# A nanobody against a helix and loop of a NifX-family protein

The surface covered by this nanobody consisted of a short helix, part hydrophobic and part polar, and the loop leading into it. It belonged to a predicted Fe-Mo cluster-binding protein of the NifX family from Sharpea. All structures and binding outcomes described here were computed, not measured in a laboratory.

Target sequence: MKIAVPFENENVYSDFGSAKQFKVYNIEDQSIKSTQILDTKGIKFGALAVLLNEHDVKLVLLDEVSKGSASALKTNGIQYEEHVTGNCDSCVKEYLSREE

Starting nanobody: QVQLQESGGGLVQAGGSLRLSCAASGSIFSIFSMGWYRQAPGKEREQVAGILIDGYTSYADSVKGRFTISRDNDTVYLQMNSLKPEDTAVYYCAASVILNLETGKFETYWGQGTQVTVSS

In silico complex, binder last:
Amino acid sequence: MKIAVPFENENVYSDFGSAKQFKVYNIEDQSIKSTQILDTKGIKFGALAVLLNEHDVKLVLLDEVSKGSASALKTNGIQYEEHVTGNCDSCVKEYLSREE
Amino acid sequence: QVQLQESGGGLVQAGGSLRLSCAASGSIFSIFSMGWYRQAPGKEREQVAGILIDGYTSYADSVKGRFTISRDNDTVYLQMNSLKPEDTAVYYCAASVILNLETGKFETYWGQGTQVTVSS
């Protein structure tokens, strides 16, 4: 599965809808197999959910998200966890340790 | 209304190459993705390749390593190498347009198709 995090300078970017990059984690056997940086190319708000869905993202760890963007994530079958802050890699590793 | 114009189809010998082109016109909105689908007689239409606005590409397993999709603005290309008789089909261009950034609502438009025939 793939997990995405709004990304800026190693950390979770605070606003999902205006994030310019996402760090995408490819998860296999509850571990990080690979990562990539996804440039949003001017896509914003709810349209980010469509972009992430086309990259096969199933989960977003994020800080803040508008009601409209959250609805778009749900419509695209993407789950999300709110109020995630700090280093992106650490947040994903912590998430994986909880889901054992 | 987005209009799609395909070109580049034709007859080619097995092992040969063709390059398909598709130009989109009439879009008020950014074209989020473009791609190629194909339909052989008596078969369902299947995705061949796709390319997103960010350059991310995807391919059907049957064409990986032989076909290459590329995009220049609102024009998409499909370079088809090492063609096989089983690649014979009508090839359709498709484009998806984001109608509303806030909601992510989109719409997909289709070309009329171009015939590709690969003889043995």

Residues are numbered sequentially along each chain, not by an antibody scheme. Each variant was built from and compared with the incumbent, the best design up to that point.

## CDR3 and the face of the helix

Leu101 to Phe, in the binder's CDR3, had no appreciable effect on predicted binding. The leucine's backbone formed hydrogen bonds with the backbone of target Gly46 and Ala47. Phenylalanine kept these bonds, which need no particular side chain, and added contact with Ala47 to no evident benefit. Leucine stayed.

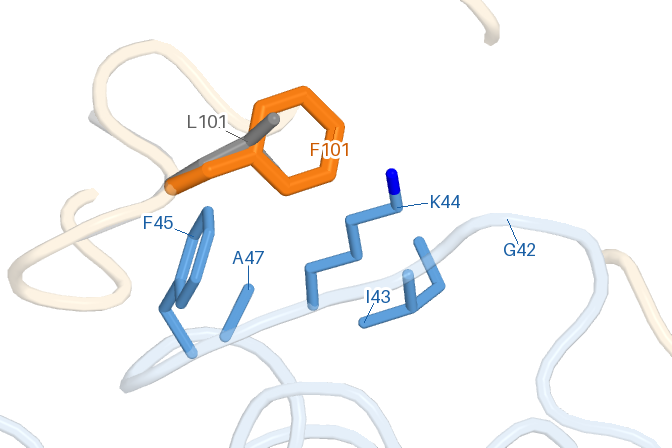
Leu101 to Phe, with the old side chain gray, the new one orange and target residues, including Ile43, Lys44 and Ala47, blue. Dashes in these pictures mark polar contacts in a single prediction; a bond that most other predictions lack is treated as absent in the text.

With Phe32 to Tyr and Ile98 to Leu, the binder was predicted to hold the target far less firmly. Phe32, in CDR1, had rested against target Val50, Leu51 and Glu54, while Ile98 grazed target Ala47 and Val50. A hydroxyl may be unwelcome on that largely nonpolar patch, but the variant could not be placed reliably, and neither edit was kept.

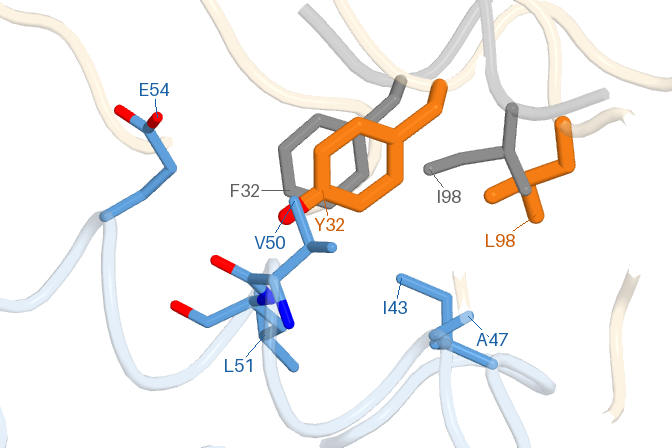
Phe32 to Tyr and Ile98 to Leu beside target Ala47, Val50, Leu51 and Glu54.

The variant with Ser30 to Thr and Ser96 to Arg performed better than the incumbent in the model. Neither serine had made a lasting contact, nor did Thr30. Arg96, however, reached target Glu54 to form a salt bridge, and binder Ile53 gained contact with target Lys41. The charge pair seemed the likelier cause, although it was not tested alone. Both edits were carried forward.

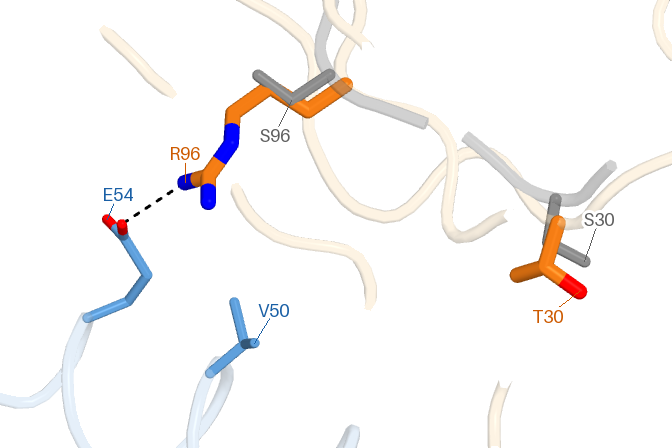
Ser96 to Arg and Ser30 to Thr, with target Val50 and Glu54.

## CDR2 and the end of the helix

Tyr56 to Ser with Leu99 to Ile appeared to impair modelled binding. The tyrosine ring had lain against target His55, which the short serine only brushed, and binder Ile53 lost its contact with target Lys41. Position 99 made no stable contact in either form, so reduced packing in CDR2 was a plausible explanation. The incumbent stood.

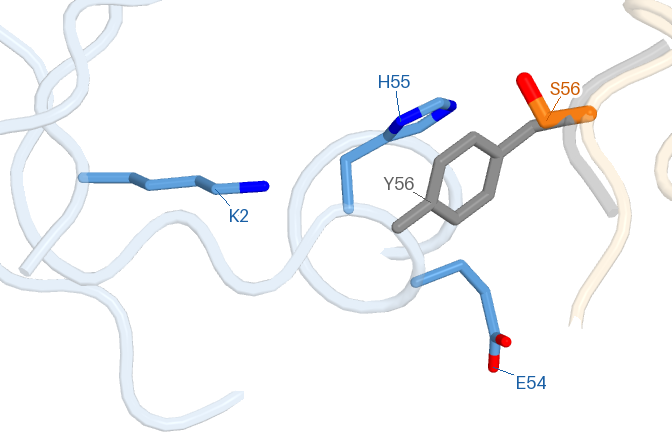
Tyr56 to Ser near target Lys2, Glu54 and His55.

Modelled next were Phe32 to Tyr and Ile53 to Arg, which appeared to impair binding severely. Ile53 had leaned on target Lys41 and Ile43, where arginine would bring positive charge toward a lysine. That remained conjecture, since the rejected variant had no dependable pose and also altered position 32.

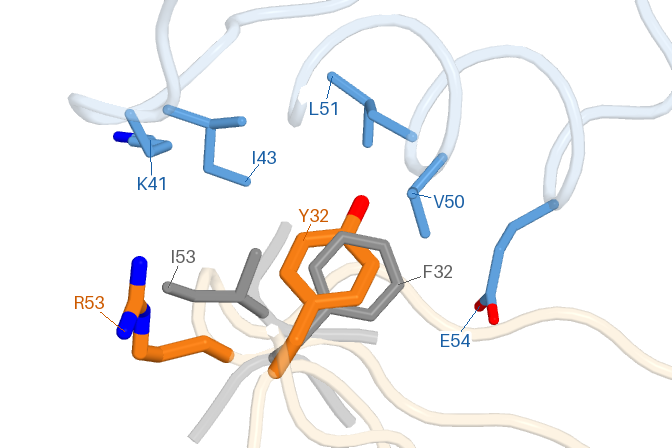
Phe32 to Tyr and Ile53 to Arg, with target Lys41, Ile43, Val50 and Leu51.

Tyr56 to Arg with Thr103 to Asn was computed to be strongly unfavorable. Arginine preserved contact with target His55 and formed a salt bridge with target Asp56, but also approached the positive charge of target Lys2. Asn103 gave up the threonine's light contacts with target Gly46, Ala47 and Ala72. Repulsion, the CDR3 change or both may have outweighed the new bridge, and the pair was dropped.

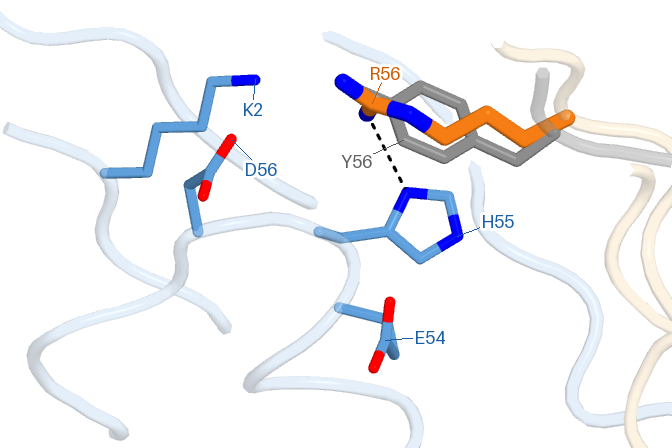
Tyr56 to Arg among target Lys2, His55 and Asp56.

## The start of the helix and its loop

With Ile98 to Thr and Gly104 to Ile, the modelled binder held the target much less firmly. Thr98 lost a faint contact with target Ala47, while Ile104 pressed on target Gly46 and Val50, which glycine had only skimmed. Binder Phe32 gained contact with target Ile43, and binder Leu101 with target Gly42 and Ile43. However, the backbone hydrogen bonds made by binder Leu101 and Glu102 disappeared. The added bulk probably displaced CDR3, at a cost the extra packing could not repay. Neither edit was retained.

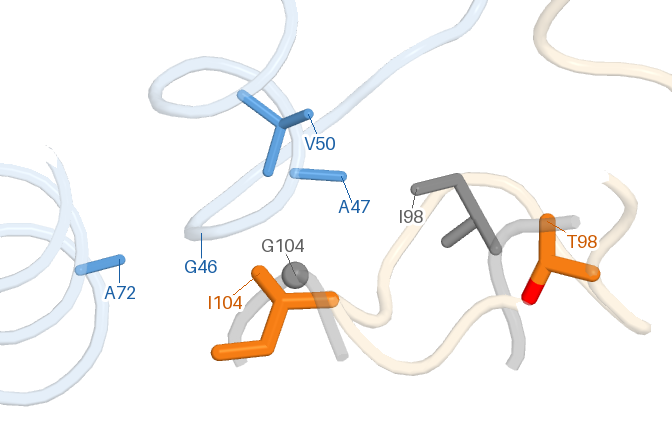
Gly104 to Ile and Ile98 to Thr beside target Gly46, Ala47 and Val50.

The variant with Phe32 to Arg and Gly104 to Ser was predicted to perform far worse than the incumbent and was discarded. No trustworthy arrangement emerged. A charge facing target Val50 and Leu51, or a side chain crowding target Gly46, could each have been responsible.

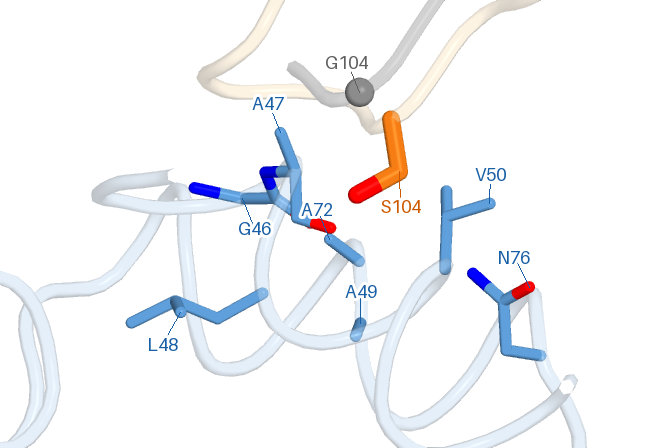
Gly104 to Ser, with the variant laid onto the earlier design's pose, near target Gly46, Ala47 and Val50.

Leu101 to Trp with Glu102 to Gln appeared to leave computed binding essentially unchanged. Tryptophan added contacts with target Ile43 and Lys44, glutamine lay against target Phe45 as glutamate had, and both kept their backbone hydrogen bonds. Recognition here seemed to depend more on the main chain than on side-chain size or charge. The incumbent remained.

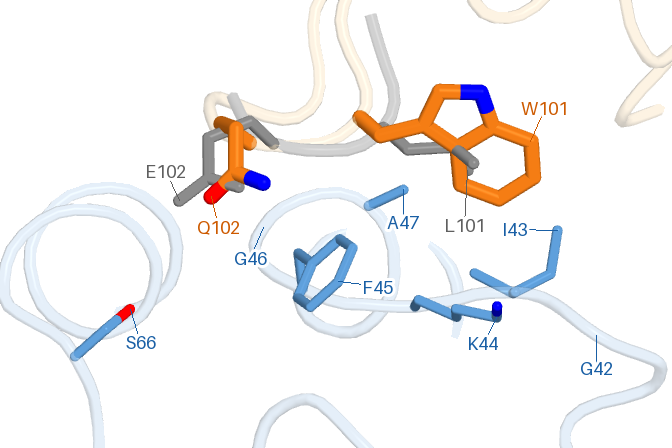
Leu101 to Trp and Glu102 to Gln along target Ile43, Lys44, Phe45 and Gly46.

## The helix beneath CDR1 and CDR2

When Leu52 to Phe and Arg96 to Ala were modelled together, they appeared to weaken binding greatly. Both original residues had engaged target Glu54, leucine by packing and arginine by charge. Alanine could not supply the salt bridge, and the ring may have been too large, but the variant's placement was too uncertain to tell. It was set aside.

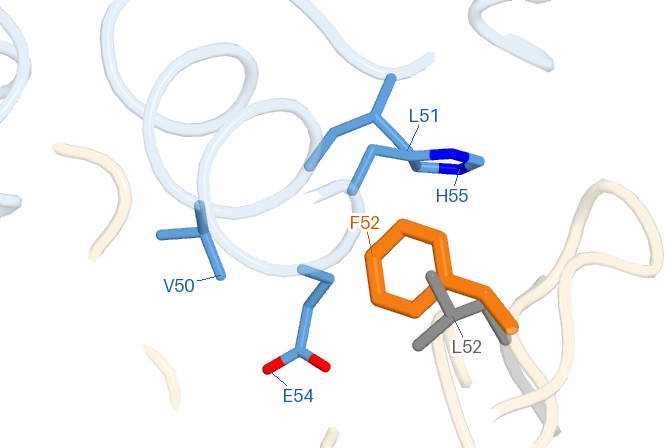
Leu52 to Phe near target Leu51, Glu54 and His55.

Phe32 to Ile with Gly104 to Arg was highly unfavorable in the prediction, and the incumbent stood. Although no reliable complex was obtained, isoleucine may have covered target Val50 and Leu51 less well than a flat ring, and arginine probably lacked room at position 104.

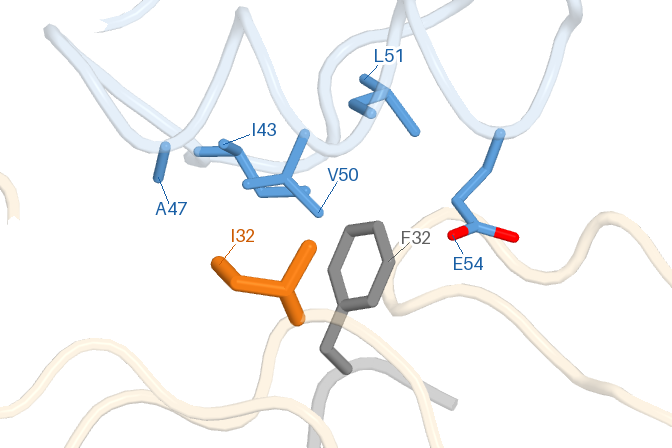
Phe32 to Ile facing target Val50, Leu51 and Glu54.

With Leu52 to Ala and Asp54 to Leu, the binder was expected to hold the target far more weakly. One edit shortened the side chain that had met target Glu54, and the other removed the carboxylate that had hydrogen-bonded to target His55. Either loss could have mattered, but the binding mode was unresolved. Both edits were dropped.

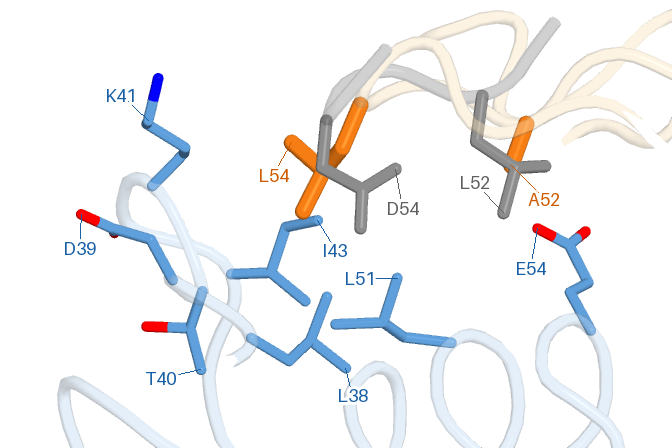
Asp54 to Leu and Leu52 to Ala, with target Lys41, Ile43, Leu51 and Glu54.

The variant with Phe32 to Tyr and Thr103 to Leu performed worse than the incumbent in the calculation and was not kept. Tyrosine retained the phenylalanine's contacts and added target Ile43, while Leu103 kept only a glancing contact with target Gly46. Tyrosine could therefore fit, and the contacts did not clearly explain the decline. A cost for burying its hydroxyl would be consistent with every variant that carried it.

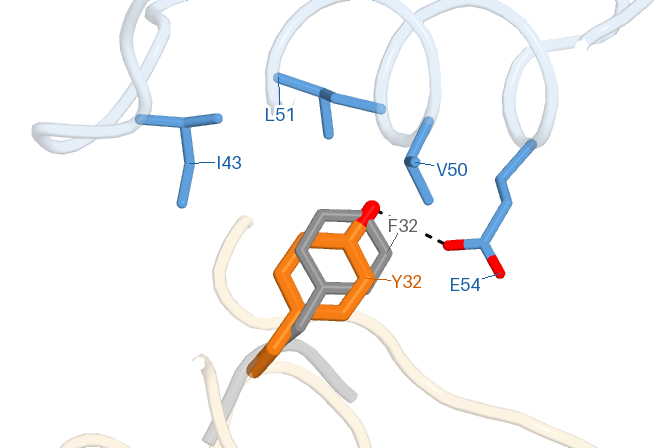
Phe32 to Tyr against target Ile43, Val50, Leu51 and Glu54.

Leu52 to Asn with Thr103 to Gly appeared to impair predicted binding sharply, leaving the incumbent in place. The variant had no well-defined position on the target. Asparagine may have packed poorly against target Glu54, and glycine may have loosened CDR3.

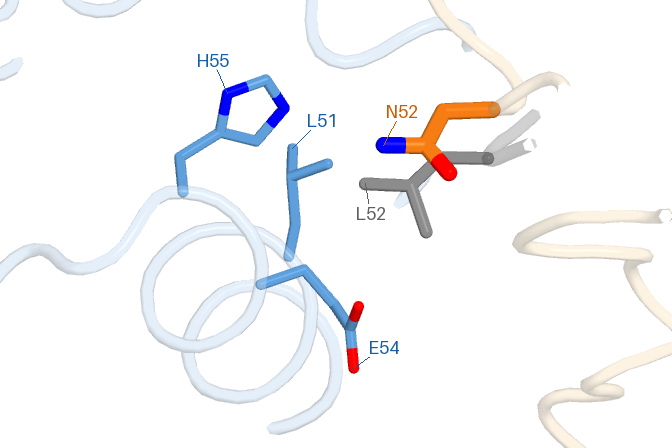
Leu52 to Asn beside target Leu51, Glu54 and His55.

## The flanks of the helix

Ser58 to Lys and Leu101 to Phe were modelled together and appeared to enhance binding. Serine had made no persistent contact, whereas lysine formed a salt bridge with target Glu54 and a hydrogen bond to its backbone. Phe101 kept its backbone bonds and settled against target Ile43 and Lys44. Because aromatic residues at 101 had made little difference earlier, lysine was the more probable contributor, though it was never isolated. Both edits entered the incumbent.

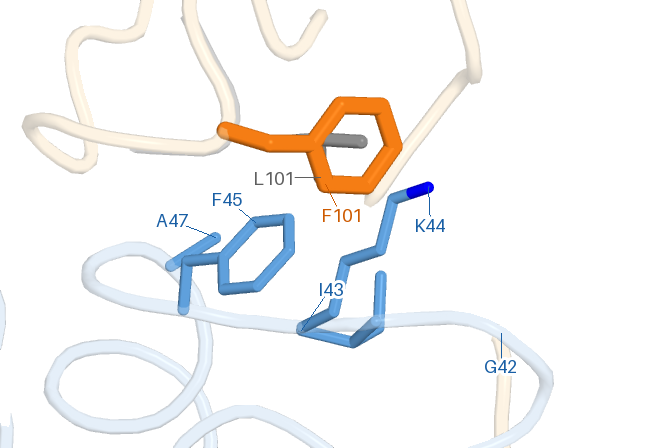
Leu101 to Phe alongside target Ile43, Lys44 and Ala47.

Phe106 to Leu, made alone, was predicted to be favorable and was kept. The ring had rested on target Val50, which leucine scarcely reached. The smaller residue may have eased crowding, but the contacts did not account for the gain.

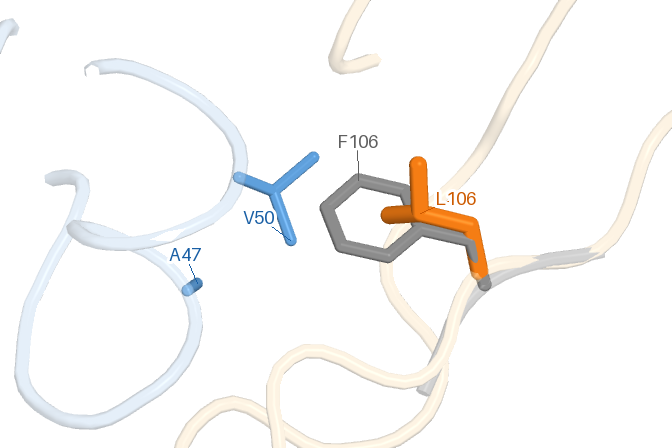
Phe106 to Leu near target Ala47 and Val50.

## The interface as a whole

The best design combined Ser30 to Thr, Ser58 to Lys, Ser96 to Arg, Leu101 to Phe and Phe106 to Leu. It was predicted to bind far better than the starting nanobody, and its interface was modelled with confidence.

Final nanobody: QVQLQESGGGLVQAGGSLRLSCAASGSIFTIFSMGWYRQAPGKEREQVAGILIDGYTKYADSVKGRFTISRDNDTVYLQMNSLKPEDTAVYYCAARVILNFETGKLETYWGQGTQVTVSS

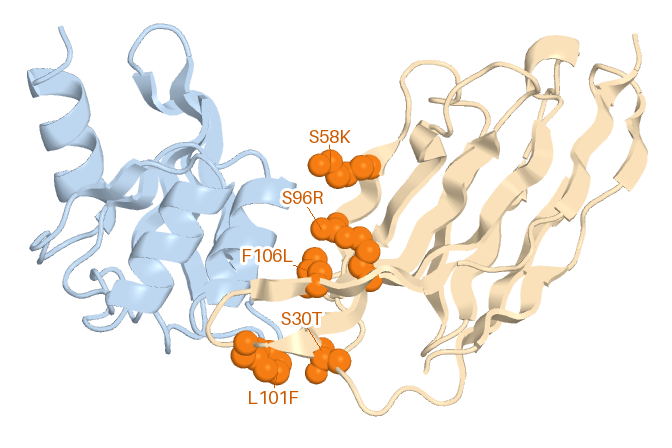
The final complex, with the target pale blue, the binder pale orange and side chains that differ from the start as orange spheres.

The predictions favored long, positive side chains at binder positions 58 and 96, both paired with target Glu54. They also favored keeping Phe32 over target Val50 and Leu51, aliphatic Leu52 and Ile53 against the helix and loop, and hydrogen-bonding Asp54 and aromatic Tyr56 at target His55. These preferences were inferred from paired edits, whereas the advantage of leucine over phenylalanine at 106 was seen in isolation.

In CDR3, the predictions favored preserving the backbone bonds from positions 101 and 102 to the start of the target helix. Those positions tolerated the side chains tried, while their neighbors Ile98, Thr103 and Gly104 seemed best left alone. The likely things to avoid were bulk at 104, polarity or loss of the ring at 32, and positive charge at 56 near target Lys2.